Mutating a nanobody against a YolD-like protein from Kroppenstedtia pulmonis

A tyrosine on one of the target's helices was the most distinctive residue of this site, with side chains from all three CDRs of the starting nanobody gathered around it. The target was a YolD-like family protein from Kroppenstedtia pulmonis, possibly just one domain of it, and the binder was a 119-residue VHH. Nothing here was measured: every structure and every effect on binding is a computed prediction.

Target sequence: MNLDRFHLSHWKDLSFEERLKALQDLEHHYAKVQGRKPRNVESEKMPGLNYMGYYDPSQDIIKINEDHIKQDDFHYCCVETVIHEGRHAYQEE

Starting nanobody: QVQLQESGGGLVQAGGSLRLSCAASGITSIILAMAWYRQTPGKQRERIAIIYSSGRTDYVDSVKGRFTISRDDAKNTMYLQMNSLIPEDTAVYYCNLYGLTEEDFEEFWGRGTQVTVSS

Folding the sequences together gives this model.
């Protein structure tokens, strides 16, 4: 997988939809590398920037704080959520 | 392979200042953040400052207003300016780098540098 979209200079040029797709592609990539089932990655409105994303076991979905996707300064939080919660979902299999 | 080398530690009197440096080499990952940790004997390593690739910074309360993290991207070097030092700041200080690779989100660590603050 080409990871250049996650370099901040490229990430800044992505739309909300393109950022969400990039995060979904990242989950698929790591799921393949780690030999696990890829989860759907979706955004969710949360009360503020201090709310981190999570894995919802009832829906089998990784949820990312919508405001982290919208703001360039929080692309770290988006990436961390995908990776951390993808592992969390795997551990519950 | 990413290698991190800290420098600038030493013995300093209370109220004094030090500037720590962390030089990074062998970078083949996308750098998401760099951080300073510190550890006293018998305690867990504590992250005290972080700088994200965007330039945003965060600090623990015990160092806010006294310590400043910064980065020189041209030199692949991170700094920690430590002012108004107190004996409680005595610790081994570690450089840390958070990178995105094709295989995982990975942390890389330096060897650490000793800071000793005497009264």
């Amino acid at each position: 997988m080409n990871l250049d979209r996650f370099h901040l200079s490229h990430w800044k040029d992505l739309s909300f939809e393109e950022r969400l797709k990039a995060l979904q592609d990242l989950e698929h990539h790591y799921a393949k590398v780690q030999g696990r089932k890829p989860r759907n990655v979706e955004s969710e409105k949360m009360p503020g920037l201090n709310y981190m994303g999570y894995y919802d076991p009832s829906q089998d979905i990784i949820k990312i704080n919508e405001d982290h996707i919208k703001q360039d300064d929080f692309h770290y939080c988006c990436v961390e959520t995908v990776i951390h919660e993808g592992r969390h979902a795997y551990q519950e299999e | 392979q990413v290698q991190l080398q800290e420098s600038g530690g030493g013995l300093v009197q209370a109220g004094g200042s030090l500037r720590l440096s962390c030089a990074a080499s062998g970078i083949t990952s996308i750098i998401l953040a760099m951080a300073w940790y510190r550890q006293t004997p018998g305690k867990q390593r504590e992250r005290i400052a972080i700088i994200y690739s965007s330039g945003r910074t965060d600090y623990v309360d015990s160092v806010k207003g006294r310590f400043t993290i910064s980065r020189d991207d041209a030199k692949n070097t991170m700094y920690l300016q430590m002012n108004s030092l107190i004996p409680e700041d005595t610790a081994v200080y570690y450089c840390n780098l958070y990178g995105l690779t094709e295989e995982d989100f990975e942390e890389f660590w330096g060897r650490g540098t000793q800071v000793t603050v005497s009264s």

Residues are numbered straight along each chain, without an antibody numbering scheme. The tyrosine was the target's Tyr76, and the binder met it with Leu32 and Ala33 from CDR1, Tyr52 from CDR2, and Tyr98 and Phe105 from CDR3. To one side, the binder's CDR2 lay against the target loop carrying Asp73 and Phe74. Elsewhere, the binder's Ile30 and Leu100 covered a nonpolar patch around the target's Phe6, while the CDR3 backbone hydrogen-bonded to the target's His29 and Tyr30, and the binder's Asp104 formed a salt bridge with the target's Arg87. Each step mutated the best design so far, which I call the template, and was compared with it.

In the Ser54His/Arg56Val variant, the binder's predicted hold on the target was weaker. In the template's CDR2, Ser54 rested against the target's Asp73, while Arg56 hydrogen-bonded to that residue's backbone and lay against the target's Phe74. The variant could not be placed reliably, so it had no new contacts to read. Histidine needs more room than serine, and valine cannot make a side-chain hydrogen bond, but the two effects could not be separated. The starting design remained the template.

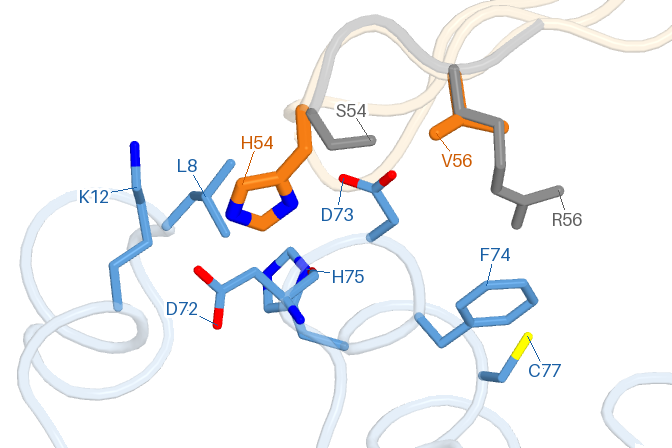
Ser54His/Arg56Val laid onto the earlier design's pose near the target's Asp73 and Phe74, with old side chains in gray, new ones in orange and target residues in blue. The close-ups each come from a single predicted structure, whose polar contacts are dashed; the text follows the consensus of the predictions, so the two can differ.

Within the binder, the Ser53Phe/Tyr98Val change greatly decreased its predicted affinity for the target. Ser53 in CDR2 had only grazed the target's Leu8 and His75, whereas Tyr98 in CDR3 had leaned on the target's Tyr76. No trustworthy binding position emerged for the variant. The pair added a ring in one place and removed one in another, and this step alone could not say which mattered. Neither mutation was kept.

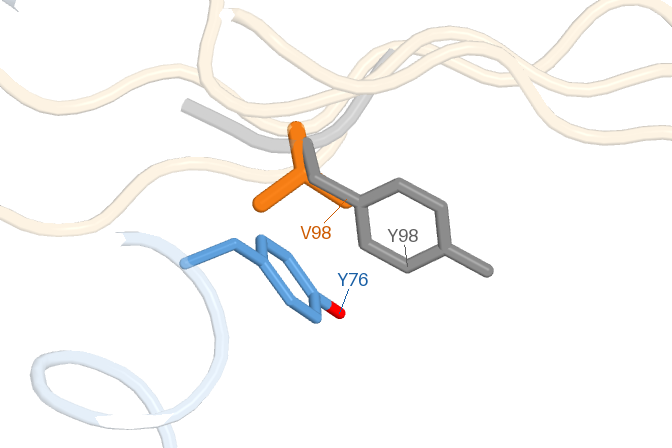
Tyr98Val laid onto the earlier design's pose, beside the target's Tyr76.

Tyr98Lys, made on its own, seemed to help binding in the model. The lysine sat against the target's Tyr76 as the tyrosine had, and the binder's Asp104 gained a hydrogen bond to the target's Gln34. Lysine has a long, flexible hydrocarbon stem that can lie along a ring, and its positive tip can interact favorably with an aromatic face. Either might have suited this spot, although the contacts showed only that the two residues touched. This variant became the template.

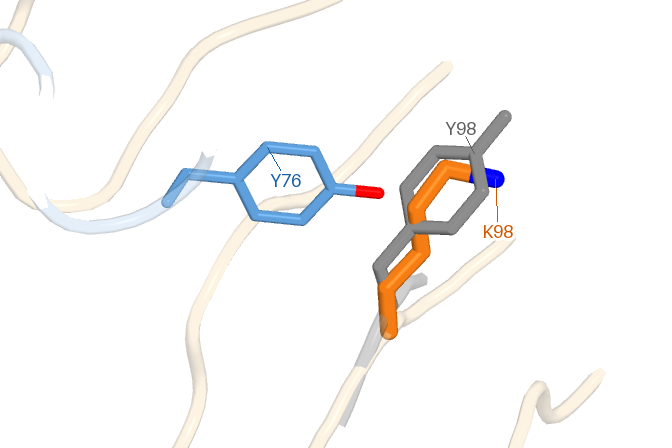
Tyr98Lys next to the target's Tyr76.

Against the new template, Leu100Thr likely lost on predicted binding, and by a wide margin. The binder's Leu100 had reached from CDR3 to the target's Phe6, Tyr30 and Val79, bridging separate helices. With threonine there, the complex had no dependable arrangement. A shorter, partly polar side chain presumably matched this greasy hollow poorly, so the leucine stayed.

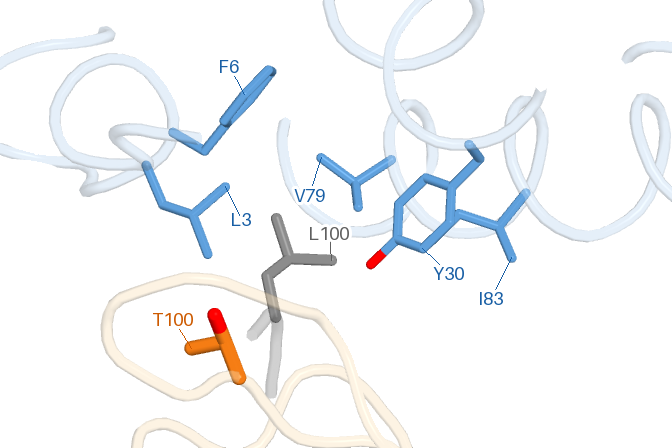
Leu100Thr among the target's Leu3, Phe6, Tyr30, Val79 and Ile83.

With Ser29Glu in the binder, the complex was expected to be about as stable as before. Neither serine nor glutamate at this CDR1 position made lasting contact with the target, so the added charge had no evident partner. The binder's Leu100 did lose touch with the target's Tyr30, without an appreciable effect on the outcome. The template was unchanged.

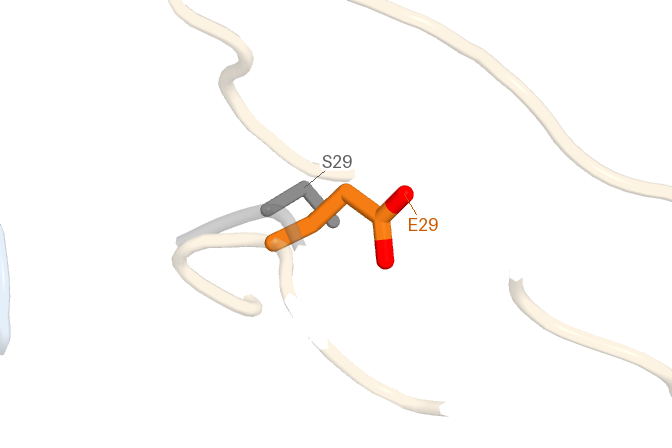
Ser29Glu, with no target residue close enough to be drawn.

In the Glu102Asp variant, the modelled hold on the target was essentially unchanged. This CDR3 residue hydrogen-bonded to the target's His29 through its backbone both before and after the mutation. Shortening an acidic side chain need not disturb a main-chain bond, which probably explained the tie. The template kept Glu102.

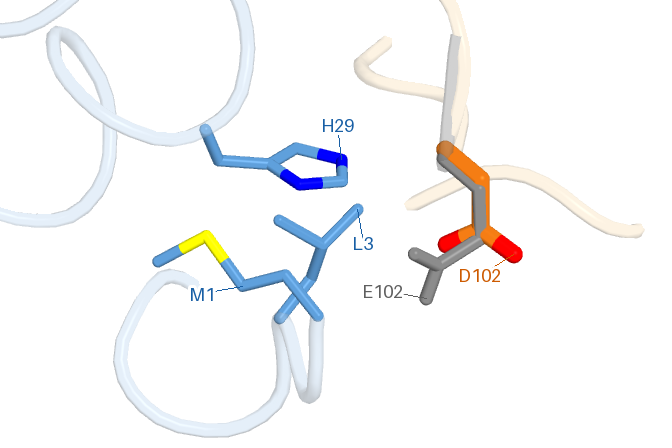
Glu102Asp near the target's Met1, Leu3 and His29.

The Leu32Phe change decreased the binder's computed affinity. Leu32 in CDR1 had nestled against the target's Tyr76 and Val79, and phenylalanine kept those partners while also reaching the target's His75. The binder's Leu100 picked up the target's Leu3 as well. However, the binder's Ala33 came away from the target's Tyr76, and its Asp104 lost the hydrogen bond to the target's Gln34. The ring apparently made room for itself at its neighbors' expense, and it was not carried forward.

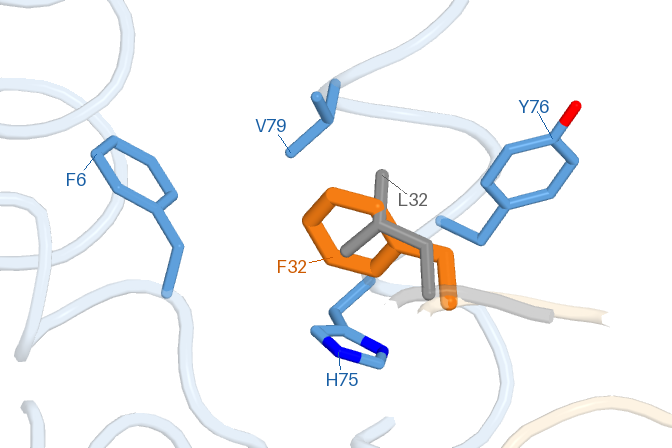
Leu32Phe beside the target's Phe6, His75, Tyr76 and Val79.

Ser54Arg seemed to hurt predicted binding badly. The small CDR2 serine had sat right against the target's Asp73, and with arginine the binder found no convincing place on the target. A positive residue beside an aspartate looks attractive, but a salt bridge needs space and the right geometry. Together with the earlier histidine-containing variant, this suggested that the position had little room for bulk. Ser54 was retained.

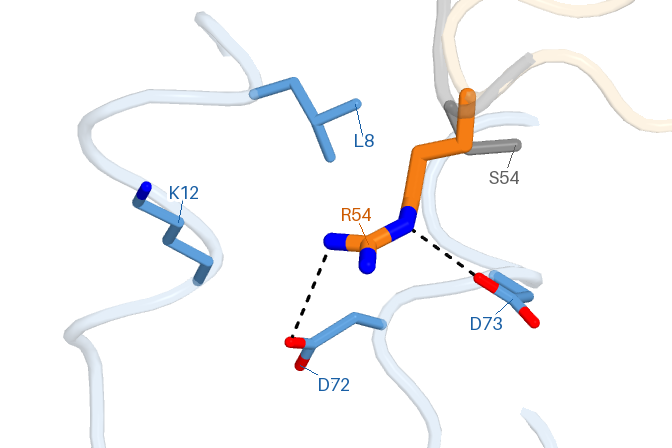
Ser54Arg near the target's Leu8, Lys12, Asp72 and Asp73.

Compared with the template, Tyr52Phe likely tied on computed binding. Either ring at this CDR2 position lay against the target's Tyr76. Since the mutation removed only the hydroxyl, the ring itself appeared to be doing the useful work. With nothing gained, the template kept its tyrosine.

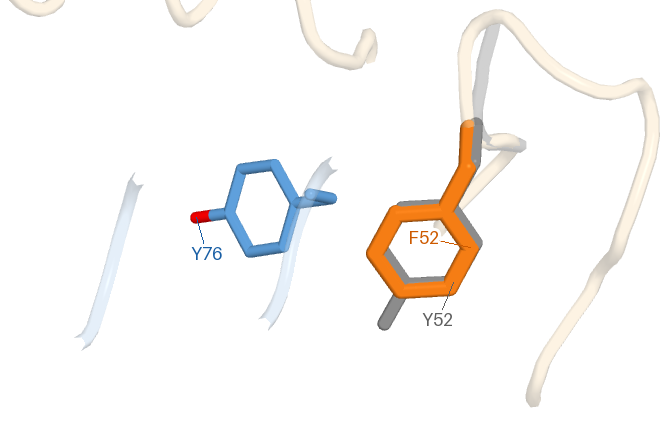
Tyr52Phe against the target's Tyr76.

Once the binder acquired Leu32Trp, the complex was predicted to be much less stable. The leucine's fit against the target's Tyr76 and Val79 gave way to a model too uncertain to interpret. Tryptophan is larger still than phenylalanine, and the greater penalty was consistent with a space shaped for something like leucine. The mutation was dropped.

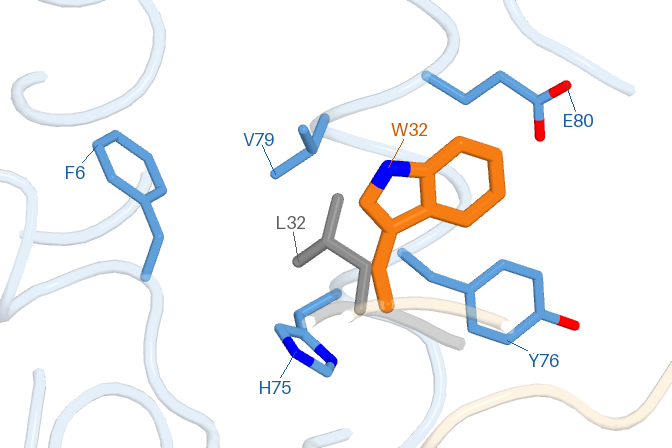
Leu32Trp with the target's Phe6, His75, Tyr76, Val79 and Glu80.

In the Leu100Tyr variant, the binder's expected grip on the target was far weaker. Where leucine had fitted among the target's Phe6, Tyr30 and Val79, tyrosine yielded no well-defined complex. The smaller threonine had also fared badly, so the hollow seemed to select for both size and nonpolar character. Aromatic walls did not make it a good home for a rigid ring with a hydroxyl on the end. Leu100 stayed again.

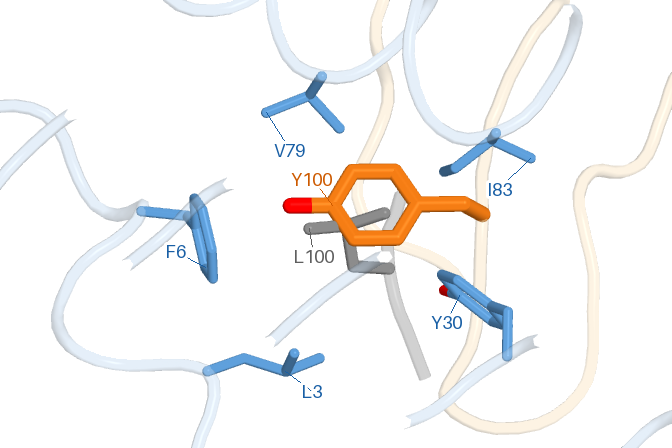
Leu100Tyr among the target's Leu3, Phe6, Tyr30, Val79 and Ile83.

The Tyr52Trp change sharply decreased the modelled affinity. Tryptophan still touched the target's Tyr76, but the binder's Ala33 no longer did. The binder's Arg56 also lost its hydrogen bond to the backbone of the target's Asp73, and its Asp104 lost the one to the target's Gln34. Given that phenylalanine had been tolerated, the wider double ring probably nudged the surrounding loops out of position. The template stood.

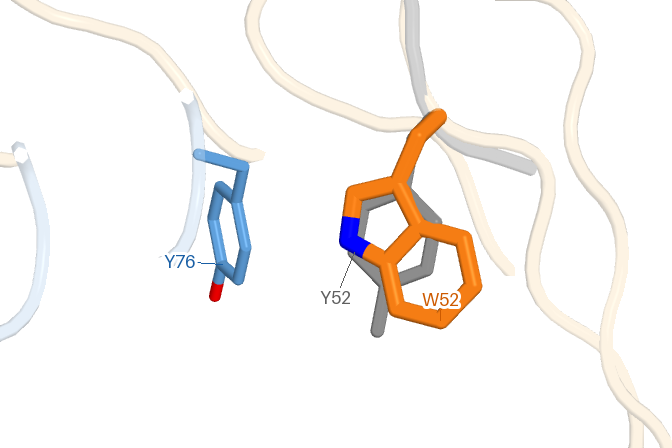
Tyr52Trp against the target's Tyr76.

Ser53Phe, this time alone and on the Lys98 template, seemed to hurt binding in the prediction. The serine had just brushed the target's Leu8 and His75, while the phenylalanine made fuller contact with the target's His7 and Leu8. That looked like a gain, so the contacts did not explain the result. The mutation may have contributed to the earlier loss with Tyr98Val, though the background differed. It was not kept.

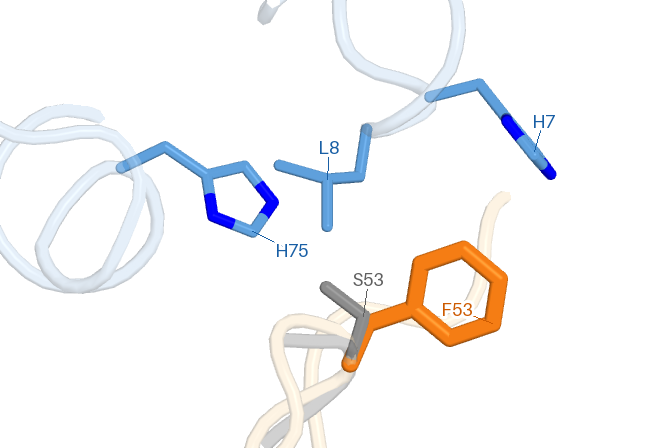
Ser53Phe near the target's His7, Leu8 and His75.

Set against the template, Ile30Trp likely lost heavily on predicted binding. Ile30 in CDR1 had covered the target's Leu3, Phe6 and His7. Tryptophan touched the target's Leu3, Asp4 and His7 and hydrogen-bonded to the Leu3 backbone, but it gave up Phe6. The losses spread further: the binder's Leu32 left the target's Val79, its Lys98 left the target's Tyr76, and the backbone of its Asp104 no longer bonded to the target's Tyr30. A new bond at the edge was apparently poor compensation for a loosened center, and isoleucine remained.

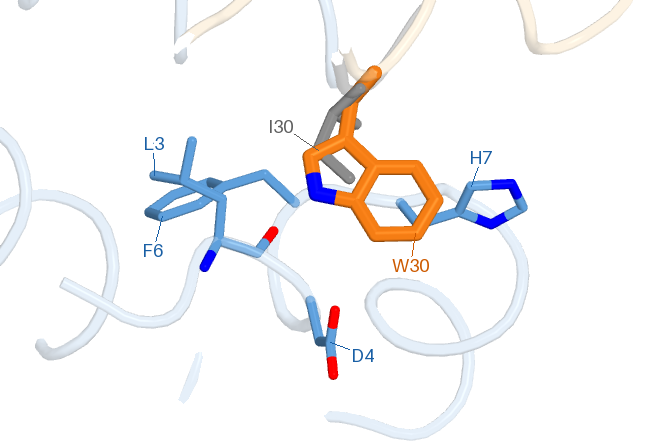
Ile30Trp beside the target's Leu3, Asp4, Phe6 and His7.

With Leu32Tyr in the binder, the complex was computed to be less stable. Tyrosine kept the leucine's contact with the target's Tyr76 but not with Val79, and the binder settled on the target in a different way. As with the other aromatics here, the ring probably could not occupy the leucine's space without something else moving. The template did not change.

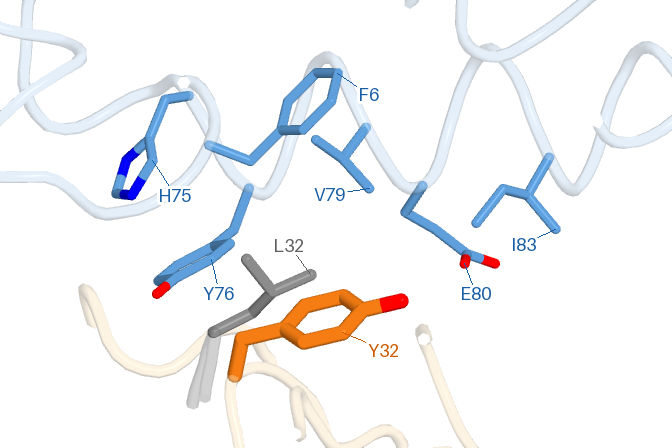
Leu32Tyr with the target's Phe6, His75, Tyr76, Val79, Glu80 and Ile83.

In the Leu32Pro/Ala33Leu variant, the predicted hold on the target was much weaker. Both original CDR1 residues had pressed against the target's Tyr76, with Leu32 also touching the target's Val79, and the variant gave no credible docked structure. Proline constrains the backbone and has less reach, while leucine demands much more room than alanine. Either or both could have been responsible, and neither was carried forward.

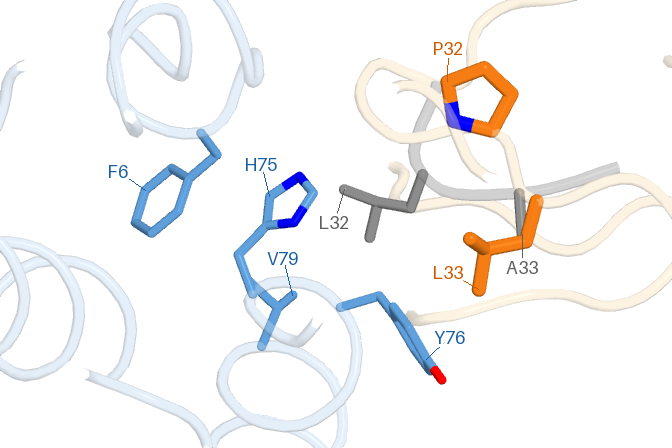
Leu32Pro/Ala33Leu near the target's Phe6, His75, Tyr76 and Val79.

Within CDR3, the Glu102Phe/Phe105Met change increased the binder's predicted affinity. Phe102 kept the backbone hydrogen bond to the target's His29 and added side-chain contact with the target's His29 and Val33. Met105 lay against the target's Ile83, as Phe105 had. Meanwhile the binder's Asp104 lost its hydrogen bonds to the target's Tyr30 and Gln34. Covering more of the helix surface with a ring may have outweighed those losses, or the flexible methionine may have fitted better, but neither mutation was tested alone. Both went into the template.

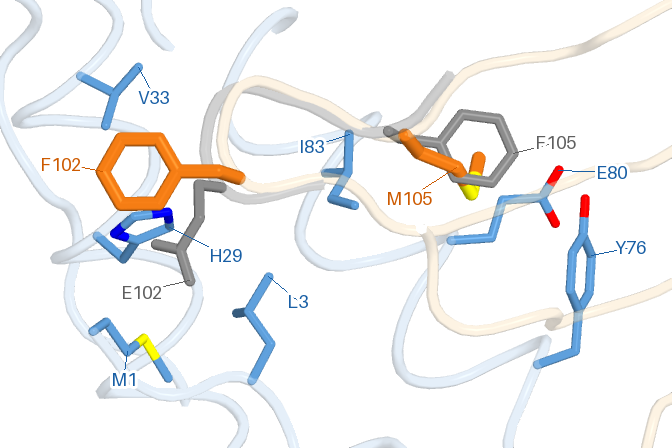
Glu102Phe/Phe105Met with the target's His29, Val33, Tyr76, Glu80 and Ile83.

Arg56Tyr seemed to help modelled binding. The CDR2 arginine had touched the target's Asp73 and Phe74 and hydrogen-bonded to the Asp73 backbone, whereas tyrosine touched only Phe74. The binder's Ser54 now bonded to that backbone instead, and its Tyr52 gained contact with the target's Phe74 and Cys77. Farther away, the binder's Phe102 slipped off the target's Val33, and its Glu103 lost a backbone hydrogen bond to the target's Gln34. The aromatic ring plausibly let CDR2 settle more closely around the target's Phe74. This variant became the template.

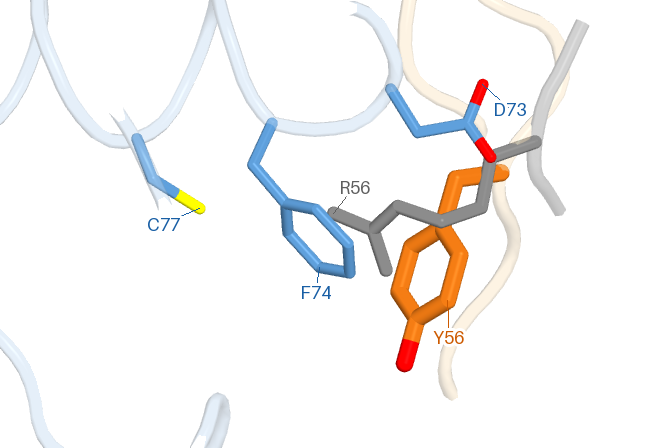
Arg56Tyr near the target's Asp73, Phe74 and Cys77.

Against that template, Leu32Asn likely lost on expected binding by a long way. Leucine had still been lodged against the target's Tyr76 and Val79, and with asparagine the binder's position became unresolved. Asparagine is branched much like leucine but is polar, and burying an amide without hydrogen-bond partners is costly. Taken with the aromatic variants, this suggested that the position needed both the right shape and a nonpolar surface. Leucine was kept.

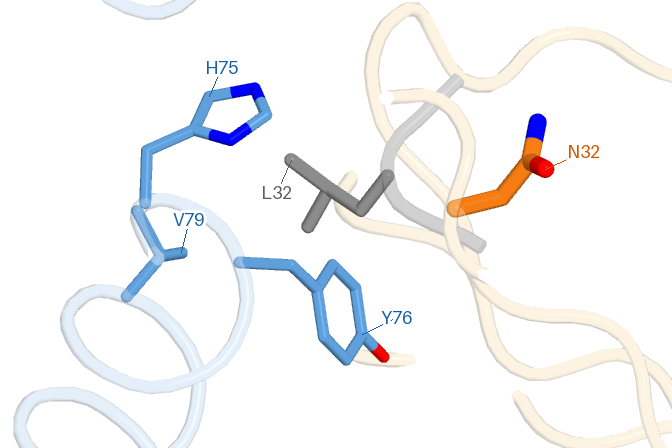
Leu32Asn beside the target's His75, Tyr76 and Val79.

The best design overall carried Arg56Tyr/Tyr98Lys/Glu102Phe/Phe105Met. It was predicted to bind far better than the starting nanobody, and its interface was modelled with confidence.

Final nanobody: QVQLQESGGGLVQAGGSLRLSCAASGITSIILAMAWYRQTPGKQRERIAIIYSSGYTDYVDSVKGRFTISRDDAKNTMYLQMNSLIPEDTAVYYCNLKGLTFEDMEEFWGRGTQVTVSS

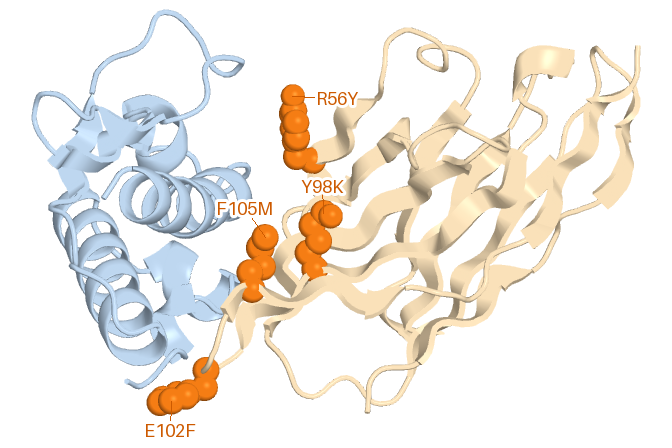
The whole final complex, with the target in pale blue, the binder in pale orange and the side chains that differ from the start as orange spheres.

For this target, the predictions favored a close fit around its Tyr76, supplied in the end by the binder's Leu32, Ala33, Ile50, Tyr52 and Lys98. Binder position 52 accepted tyrosine or phenylalanine, and position 98 did better with lysine than with tyrosine. The nonpolar surface formed by the target's Leu3, Phe6, Tyr30 and Val79 favored medium-sized aliphatic side chains, namely the binder's Ile30, Leu32 and Leu100, and every replacement tried at those positions did worse.

Around that core, the predictions favored a small Ser54 on the binder against the target's Asp73 and an aromatic Tyr56 against the target's Phe74. In CDR3 they favored Phe102 and Met105 as a pair, on the target's His29 and Ile83 respectively. The binder's backbone bonds from positions 101 and 102 to the target's Tyr30 and His29 lasted into the final design, as did the salt bridge from its Asp104 to the target's Arg87, while binder position 29 appeared to contribute little. The changes to avoid, going by these predictions, were tryptophan at binder positions 30 and 52, aromatic or polar residues at 32 and 100, and bulky side chains at 53 and 54.